# Side-chain changes in a minibinder for the flagellar protein FliJ

The target was the flagellar FliJ protein from Massilia.

Target sequence: MSGDRRGFAYALEPVRSMTAWEIDEIASDLAVLNQAARVLQQACDTLAGQFAAVRADIIAQRQAQAALDIGGQRRAHDYMLQVQLQLQAKLVELRAAEEERDAMYLRLIDARKFAESLDRDREAQAGEHDQKVAKQGYQLSDDNWLQRIHWRKNT

Starting binder sequence: GIDYAGLNHDELIIVAAAKFAPSVARLRREVDEKRRNGSLTPAIERDFASHVQNLPDLRRLVASLQ

A model of the two together, with the target as the first chain:
């Protein structure tokens, strides 16, 4: 606030402010989407672990037994299939969440690039203002000096 | 996306208006018309700067360029 250049007002300052606010909003939304993807990833990891555990039990039972427990093995196989189906469904959800997150990230990058262009434009406009003020000071001083010399000497 | 790095001041005004308006095509045509006939003035630009703290007022000011 107190850092304003004297007499300089950047015409797009409200747009700079809105863009900064938009960046904060997108970053907040992106954090939510990142967390959603992490939760889905954890669910996928849990289902994959459950599948691996049941598979390991089936292998261990087969190695330890001479006779087949057909009912027990059928139930274990059916459970593995159900976990695999749940895992495939959850992987679809995870991919969709990652796509939404990635799209939001691109929005953030776009907004940041726009804000950078506004910053560069503001500095250019401030520089033009500074040169205008300096030229006006020299012109007024030169005009006054020349008028005083001419009126005193030649009039 | 748009390559913002190559835009001059006047082009940034057009892009800013498009980003914060409800109708991109309509607003672009109206902003271009106001520029050609002199209706897009430094006074209107200064009005944007004077309302920096109030986002709803800024959106109304952008719309008022129409």
């Amino acid at each position: 606030m107190s850092g304003d250049r004297r007499g300089f007002a950047y015409a797009l300052e409200p747009v700079r402010s809105m863009t900064a606010w938009e960046i904060d909003e997108i970053a907040s939304d992106l954090a939510v989407l990142n967390q959603a993807a992490r939760v889905l990833q954890q669910a996928c990891d849990t289902l994959a672990g459950q599948f691996a555990a049941v598979r390991a039990d089936i292998i261990a039972q087969r190695q330890a037994q001479a006779a087949l427990d057909i009912g027990g093995q059928r139930r274990a196989h059916d459970y593995m299939l159900q976990v695999q189906l749940q895992l495939q469904a959850k992987l679809v959800e995870l991919r969709a969440a990652e796509e939404e997150r990635d799209a939001m990230y691109l929005r953030l990058i776009d907004a940041r690039k726009f804000a950078e262009s506004l910053d560069r434009d503001r500095e250019a406009q401030a520089g033009e203002h500074d040169q205008k003020v300096a030229k006006q000071g020299y012109q007024l001083s030169d005009d006054n000096w020349l008028q005083r010399i001419h009126w005193r000497k030649n009039t | 996306g748009i390559d913002y790095a190559g835009l001059n001041h006047d082009e940034l005004i057009i892009v800013a208006a498009a980003k914060f308006a409800p109708s991109v095509a309509r607003l672009r045509r109206e902003v271009d018309e106001k520029r050609r006939n002199g209706s897009l003035t430094p006074a209107i630009e200064r009005d944007f700067a004077s309302h920096v703290q109030n986002l709803p007022d800024l959106r109304r000011l952008v719309a008022s360029l129409q």

Every structure and binding outcome described here was predicted by computation, and none was measured.

## Ala16 to Leu, Glu45 to Ile and Leu58 to Met

The first design changed binder Ala16 to Leu, Glu45 to Ile and Leu58 to Met. It was predicted to bind more weakly than the starting sequence, which remained the working design. Ala16, in the first helix, had packed against target Val15. In the second helix, Leu58 had only grazed that residue and Glu45 had made no lasting contact. The variant could not be placed reliably on FliJ, perhaps because leucine overfilled a space suited to alanine.

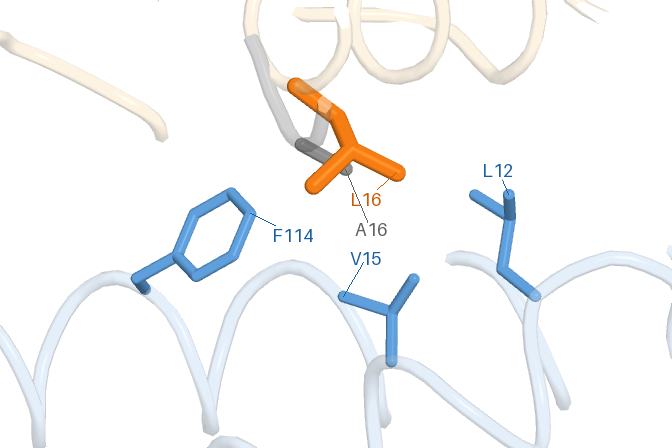
Binder Ala16 to Leu near target Leu12, Val15 and Phe114, with the old side chain gray, the new one orange and target residues blue. In every panel, a dashed line is a polar contact in that particular model; some don't hold up in repeat predictions, and the text doesn't count them.

## His51 to Asn

The His51 to Asn variant showed essentially unchanged predicted binding. Neither side chain at this position in the binder's second helix engaged the target steadily, and the change was not kept.

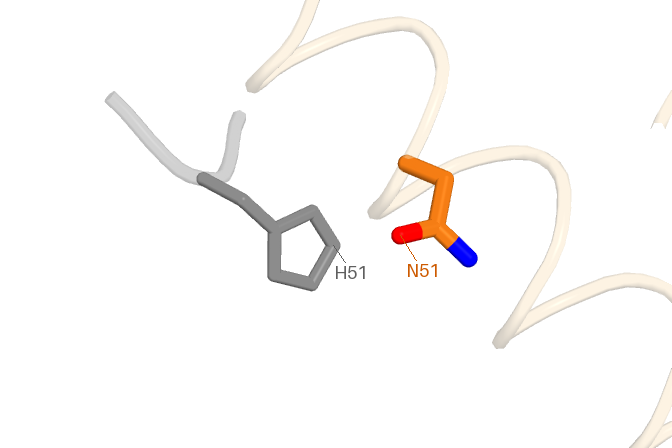
His51 to Asn, with the old binder laid onto the new pose.

## Leu12 to Lys and Glu45 to Val

Carrying Leu12 to Lys and Glu45 to Val, the binder formed a weaker predicted interaction than the working design. Binder Leu12, in the first helix, had rested on target Phe114, Ser117 and Asp121, whereas Glu45 had no stable partner. No dependable complex emerged. The cost of putting a charge in a hydrophobic contact was the likelier cause, even with an aspartate nearby.

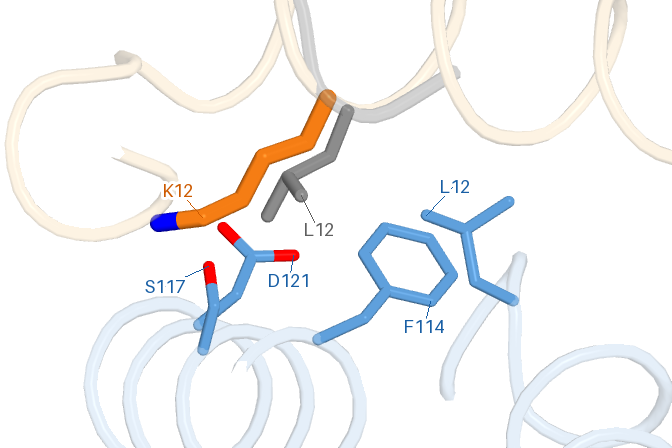
Binder Leu12 to Lys among target Leu12, Phe114, Ser117 and Asp121.

## Tyr4 to Thr and Leu12 to Ile

For predicted binding, changing binder Tyr4 to Thr and Leu12 to Ile was detrimental. From the loop before the first helix, Tyr4 had lain across target Asp110, Lys113 and Phe114, with a hydrogen bond to Asp110 and a backbone hydrogen bond to Ser117. The variant's position on FliJ was uncertain. Threonine probably could not cover the ring's footprint, and isoleucine's different branching may also have fitted poorly.

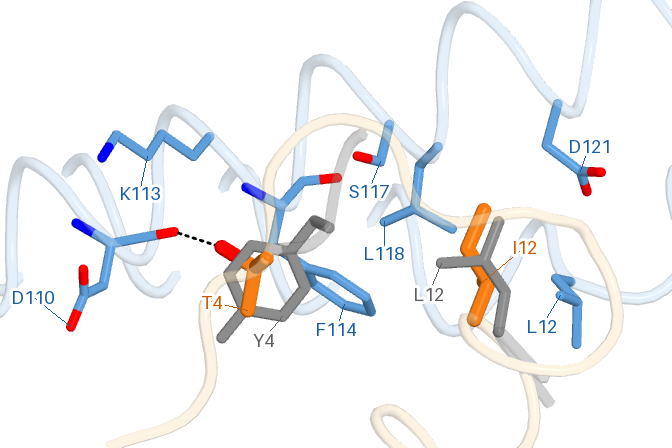
Binder Tyr4 to Thr and Leu12 to Ile near target Asp110, Lys113, Phe114, Ser117 and Asp121.

## Val15 to Leu, Lys19 to Met and Glu45 to Tyr

The next design changed binder Val15 to Leu, Lys19 to Met and Glu45 to Tyr. It was expected to bind more weakly than the working design. Binder Val15 had just brushed target Phe114, while Lys19, a helical turn away, had leaned on that ring and formed a salt bridge with target Asp110. Methionine offered a nonpolar chain without the charge, which may help explain why no clear binding mode was found.

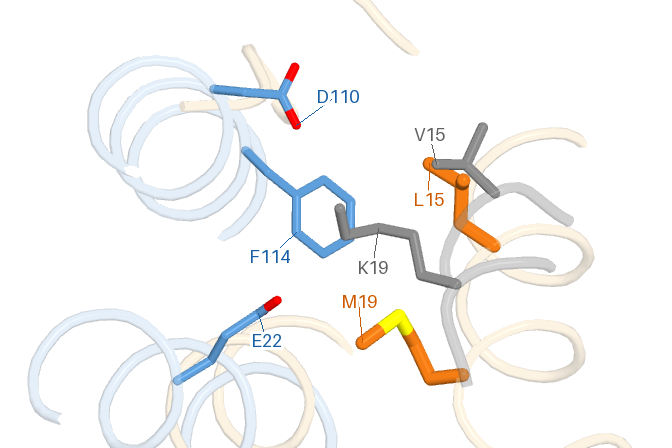
Binder Val15 to Leu and Lys19 to Met near target Glu22, Asp110 and Phe114, with the variant laid onto the earlier pose.

## Ala49 to Gly, Leu55 to Met and Leu58 to Ile

The variant with Ala49 to Gly, Leu55 to Met and Leu58 to Ile showed about the same modelled binding as the working design. All three lay in the binder's second helix, where position 49 stayed out of the interface. Met55 lost most of leucine's contact with target Met18, while Ile58 packed more fully against target Val15. These effects may have cancelled, and the changes were dropped.

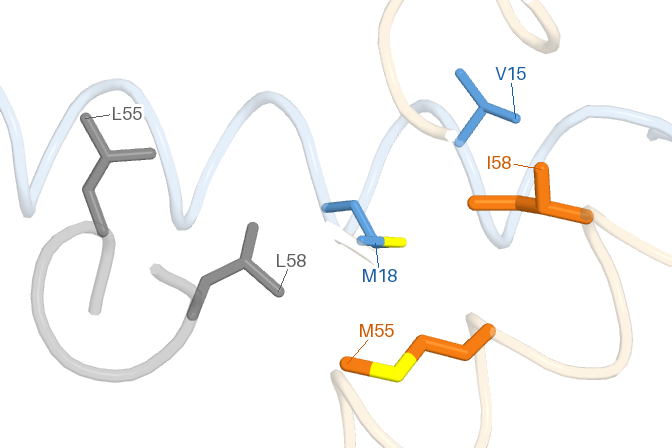
Leu58 to Ile and Leu55 to Met near target Val15 and Met18, with the old binder laid onto the new pose.

## Asn8 to Thr and His9 to Arg

With Asn8 to Thr and His9 to Arg, the binder formed a far stronger predicted interaction and became the working design. Loop position 8 had no steady contact before or after. His9, early in the first helix, had touched target Leu12, Asp121 and Gln125 and hydrogen-bonded to Asp121. Arg9 kept the latter two partners and formed a salt bridge with Asp121.

The binder also shifted, bringing its Leu12 onto target Leu118, Ala16 onto target Leu12 and Phe20 onto target Pro14. The charge pair and added packing plausibly explained the gain, although the two changes were not separated.

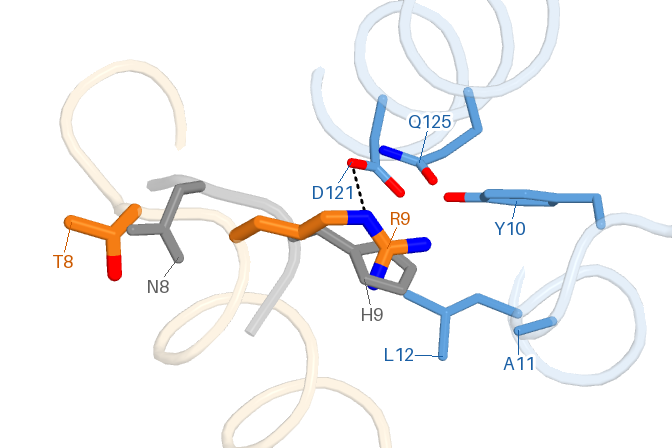
His9 to Arg and Asn8 to Thr near target Tyr10, Ala11, Leu12, Asp121 and Gln125.

## Gly6 to Ala, Arg9 to His and His51 to Asn

In terms of computed binding, Gly6 to Ala, Arg9 to His and His51 to Asn were together highly detrimental. Binder Gly6 had no regular partner, and His51 had by now come to rest on target Met18. The variant lacked a convincing bound arrangement, most plausibly because histidine, shorter and largely uncharged, could not replace arginine's salt bridge with target Asp121.

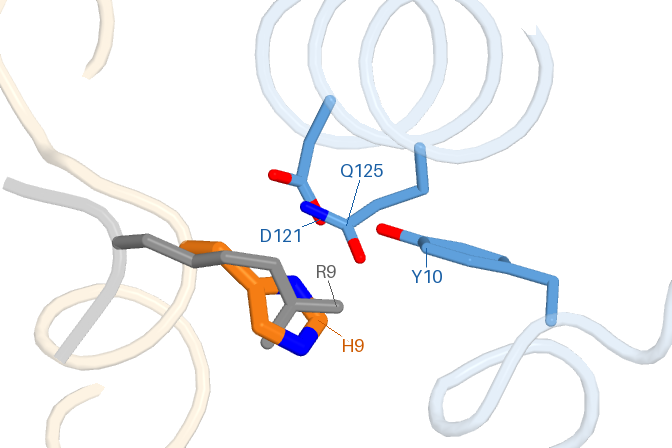
Arg9 to His beside target Tyr10, Asp121 and Gln125.

## His51 to Asn alongside Thr8 and Arg9

The His51 to Asn variant of the working design showed improved predicted binding and was carried forward. Asn51 packed on target Met18 as histidine had, and binder Leu58 lost its contact with target Val15, so the contacts did not explain the gain. The same change had been neutral in the starting sequence, suggesting that its value depended on how the binder sat.

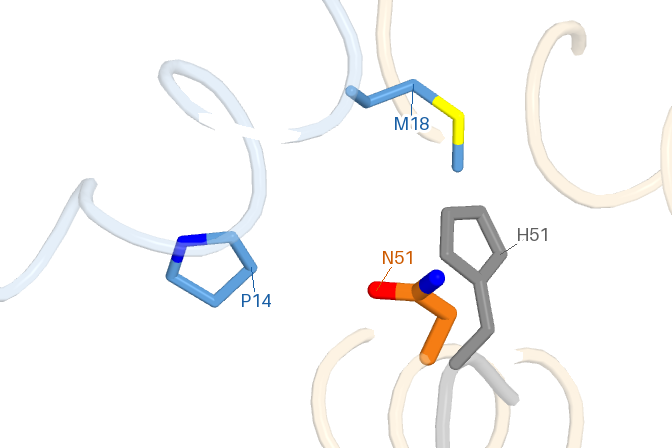
His51 to Asn beside target Pro14 and Met18.

## Ala16 to Gln and Ser23 to Ala

Bearing Ala16 to Gln and Ser23 to Ala, the binder made a far weaker modelled interaction than the working design. Ala16 had nestled against target Leu12 and Val15. Farther along the helix, Ser23 had touched target Met18 and hydrogen-bonded to Glu22. No trustworthy placement remained, which could have reflected a bulky polar group in a tight hydrophobic space, the missing serine hydroxyl, or both.

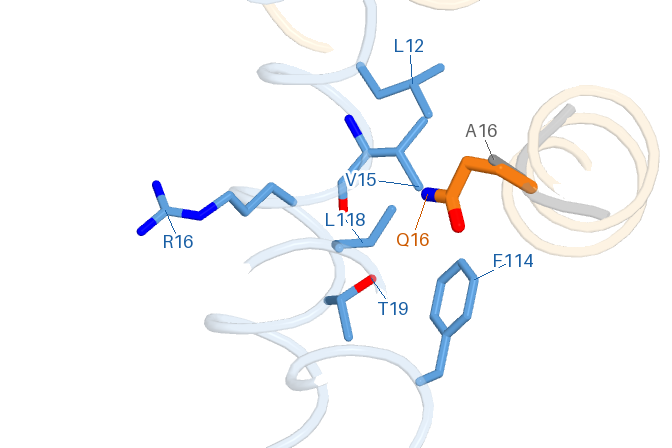
Ala16 to Gln near target Leu12, Val15, Phe114 and Leu118, with the variant laid onto the earlier pose.

## Tyr4 to Phe

On its own, binder Tyr4 to Phe was strongly detrimental to predicted binding. The change removed only a hydroxyl, yet the complex could no longer be modelled with confidence. Tyrosine's hydrogen bond to target Asp110 therefore appeared to matter in this design, beyond the packing that the ring supplied.

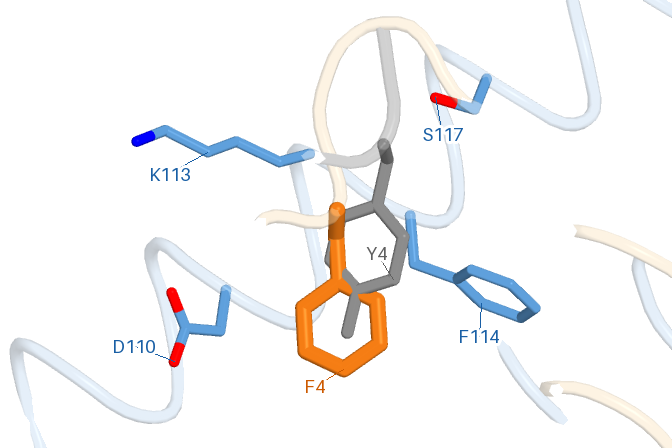
Tyr4 to Phe beside target Asp110, Lys113, Phe114 and Ser117.

## Ser23 to Glu and Val24 to Phe

Ser23 to Glu was evaluated together with Val24 to Phe. This binder was predicted to bind much more weakly than the working design. Its orientation was unresolved, so only the old contacts offered clues. Glutamate would have put a negative charge where serine had bonded to target Glu22, and phenylalanine may have been too large where valine had skimmed target Met18.

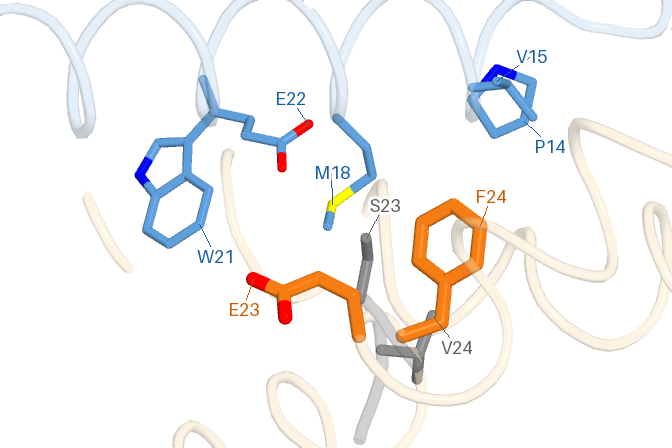
Ser23 to Glu and Val24 to Phe near target Pro14, Val15, Met18, Trp21 and Glu22.

## Gly6 to Ala, Pro22 to Asp and Pro56 to Ala

The variant combining Gly6 to Ala, Pro22 to Asp and Pro56 to Ala showed improved computed binding and became the working design. None of these binder positions held a steady contact before or after. Elsewhere, binder Ala16, Leu27 and Leu58 gained packing on target Phe114, Met18 and Val15, respectively. Binder Tyr4 and Leu12 lost their contacts with target Ser117, and Asn51 left target Met18.

The benefit seemed indirect. Removing a proline from each helix and a flexible glycine from the loop may have steadied or adjusted the fold, but no single change could be credited.

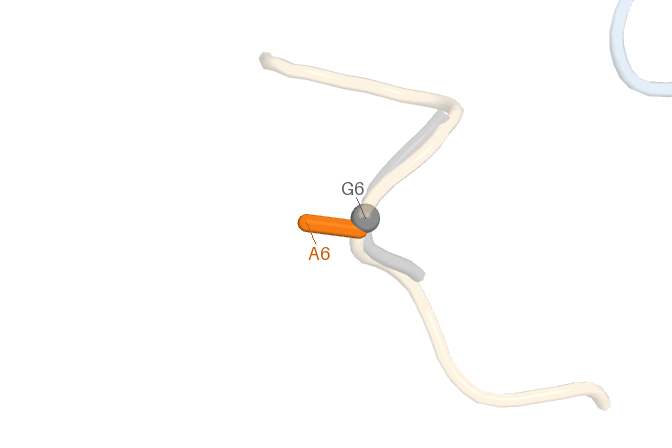
Gly6 to Ala in the binder, with no target residue close enough to be drawn.

## Arg9 to Glu and Ala16 to Leu

Carrying Arg9 to Glu and Ala16 to Leu, the binder was expected to interact far more weakly than the working design. It found no well-defined place on FliJ. Glutamate probably turned attraction to target Asp121 into repulsion, while leucine may have crowded the space that alanine had occupied among target Leu12, Val15 and Phe114.

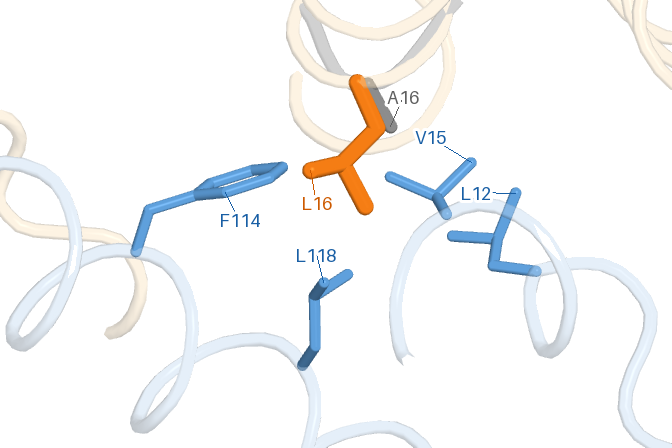
Ala16 to Leu among target Leu12, Val15, Phe114 and Leu118, with the variant laid onto the earlier pose.

## Leu12 to Ala and Leu58 to His

As far as predicted binding went, changing binder Leu12 to Ala and Leu58 to His was severely detrimental. The first leucine had packed on target Phe114, Leu118 and Asp121, and the second on target Val15. The new complex was too uncertain to interpret. Alanine likely left a gap, and histidine would have presented a polar ring to a nonpolar partner.

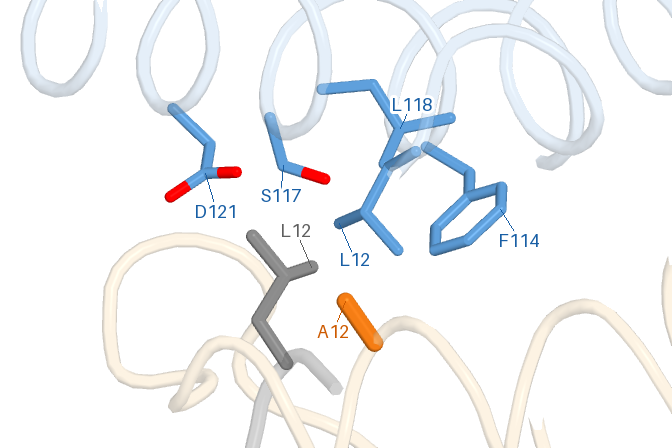
Binder Leu12 to Ala among target Leu12, Phe114, Ser117, Leu118 and Asp121.

## Tyr4 to Phe, Leu58 to Phe and Leu61 to Pro

Taken together, Tyr4 to Phe, Leu58 to Phe and Leu61 to Pro were detrimental to modelled binding. This time binder Phe4 held its place, keeping the ring's packing and gaining a backbone hydrogen bond to target Ser117, but lacking the bond to Asp110. Phe58 lay on target Leu12 instead of Val15, and binder Ile13 lost its contact with that leucine. Pro61 gave up light contacts with target Ala11 and Leu12 and may have distorted the second helix. Any of these differences could have contributed.

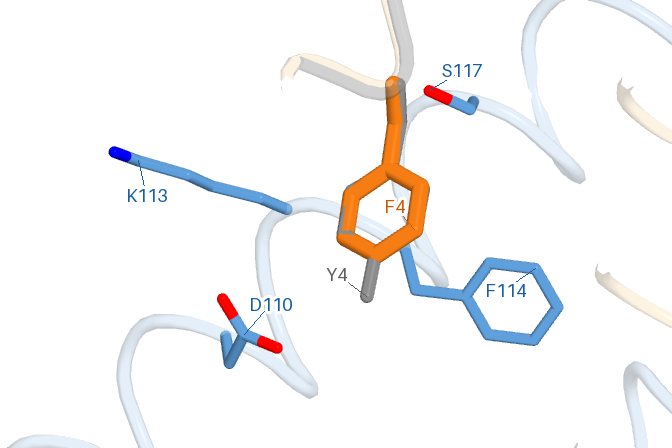
Tyr4 to Phe with target Asp110, Lys113, Phe114 and Ser117.

## Arg9 to His, Lys19 to Ser and Phe20 to Ala

Another design combined Arg9 to His, Lys19 to Ser and Phe20 to Ala. This binder was predicted to bind far more weakly than the working design. His9 made a hydrogen bond to target Asp121 in place of the salt bridge, Ser19 no longer reached target Asp110 or Phe114, and Ala20 lost the packing on target Pro14, Val15 and Met18. Binder Tyr4 also parted from target Asp110, and binder Leu12 from target Leu118. New contacts with target Ser117 and Ala11 evidently did not compensate.

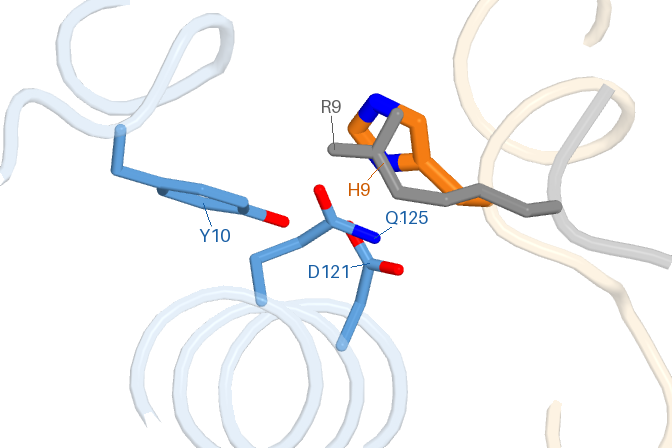
Arg9 to His with target Tyr10, Asp121 and Gln125.

## Ala5 to Ser, Phe20 to Trp and Leu27 to Pro

The Ala5 to Ser, Phe20 to Trp and Leu27 to Pro variant showed reduced predicted binding. Binder position 5 stayed at the fringe of the interface, and Trp20 kept phenylalanine's partners, but Pro27 lost the contact with target Met18. Also gone were the packing of binder Ala16 on target Phe114, the salt bridge from Lys19 to target Asp110 and the hydrogen bond from Ser23 to target Glu22. The proline or the larger ring may have displaced the first helix.

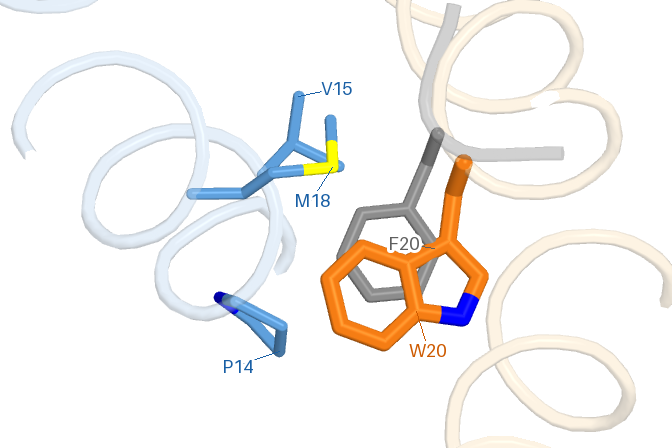
Phe20 to Trp against target Pro14, Val15 and Met18.

## The resulting design and what FliJ favored

The best design overall carried Gly6 to Ala, Asn8 to Thr, His9 to Arg, Pro22 to Asp, His51 to Asn and Pro56 to Ala. It was predicted to bind far more strongly than the starting sequence, through a confidently modelled interface.

Final binder sequence: GIDYAALTRDELIIVAAAKFADSVARLRREVDEKRRNGSLTPAIERDFASNVQNLADLRRLVASLQ

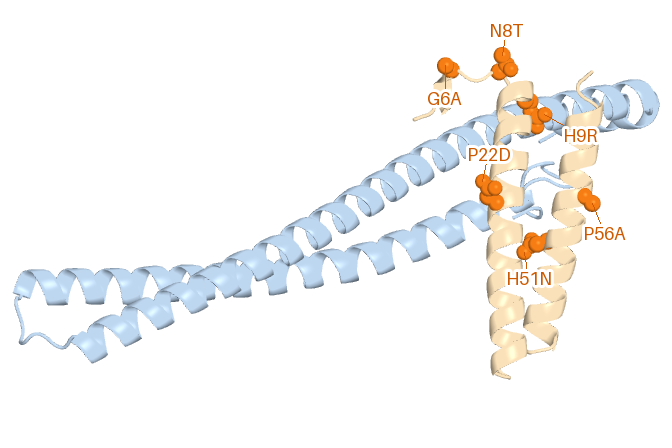
The whole final complex, with the target pale blue, the binder pale orange and side chains that differ from the start as orange spheres.

The predictions favored a hydrophobic face on the binder's first helix, with closely matched side-chain sizes. This meant leucine at position 12 against target Phe114 and Leu118, a small alanine at 16 among target Leu12, Val15 and Phe114, and phenylalanine at 20 over target Pro14, Val15 and Met18. Aliphatic side chains at binder positions 13, 27 and 58 extended that surface.

Around it, they favored partners for the target's acidic residues: tyrosine at 4 and lysine at 19 for Asp110, arginine at 9 for Asp121, and serine at 23 for Glu22. Of these, only the tyrosine was tested by a single change. Binder Arg26 also paired with target Glu22, while binder Glu30 sat near the like charge of target Glu25, and neither was varied.

Predicted binding was poorer in designs that enlarged position 16, replaced binder Leu12, removed the Tyr4 hydroxyl or the positive charges at 9 and 19, set acids opposite acids, or put prolines into the helices. Most of those changes came in groups, so the safest reading was a general preference for snug nonpolar packing on uninterrupted helices, bordered by positive charges and hydrogen-bond donors.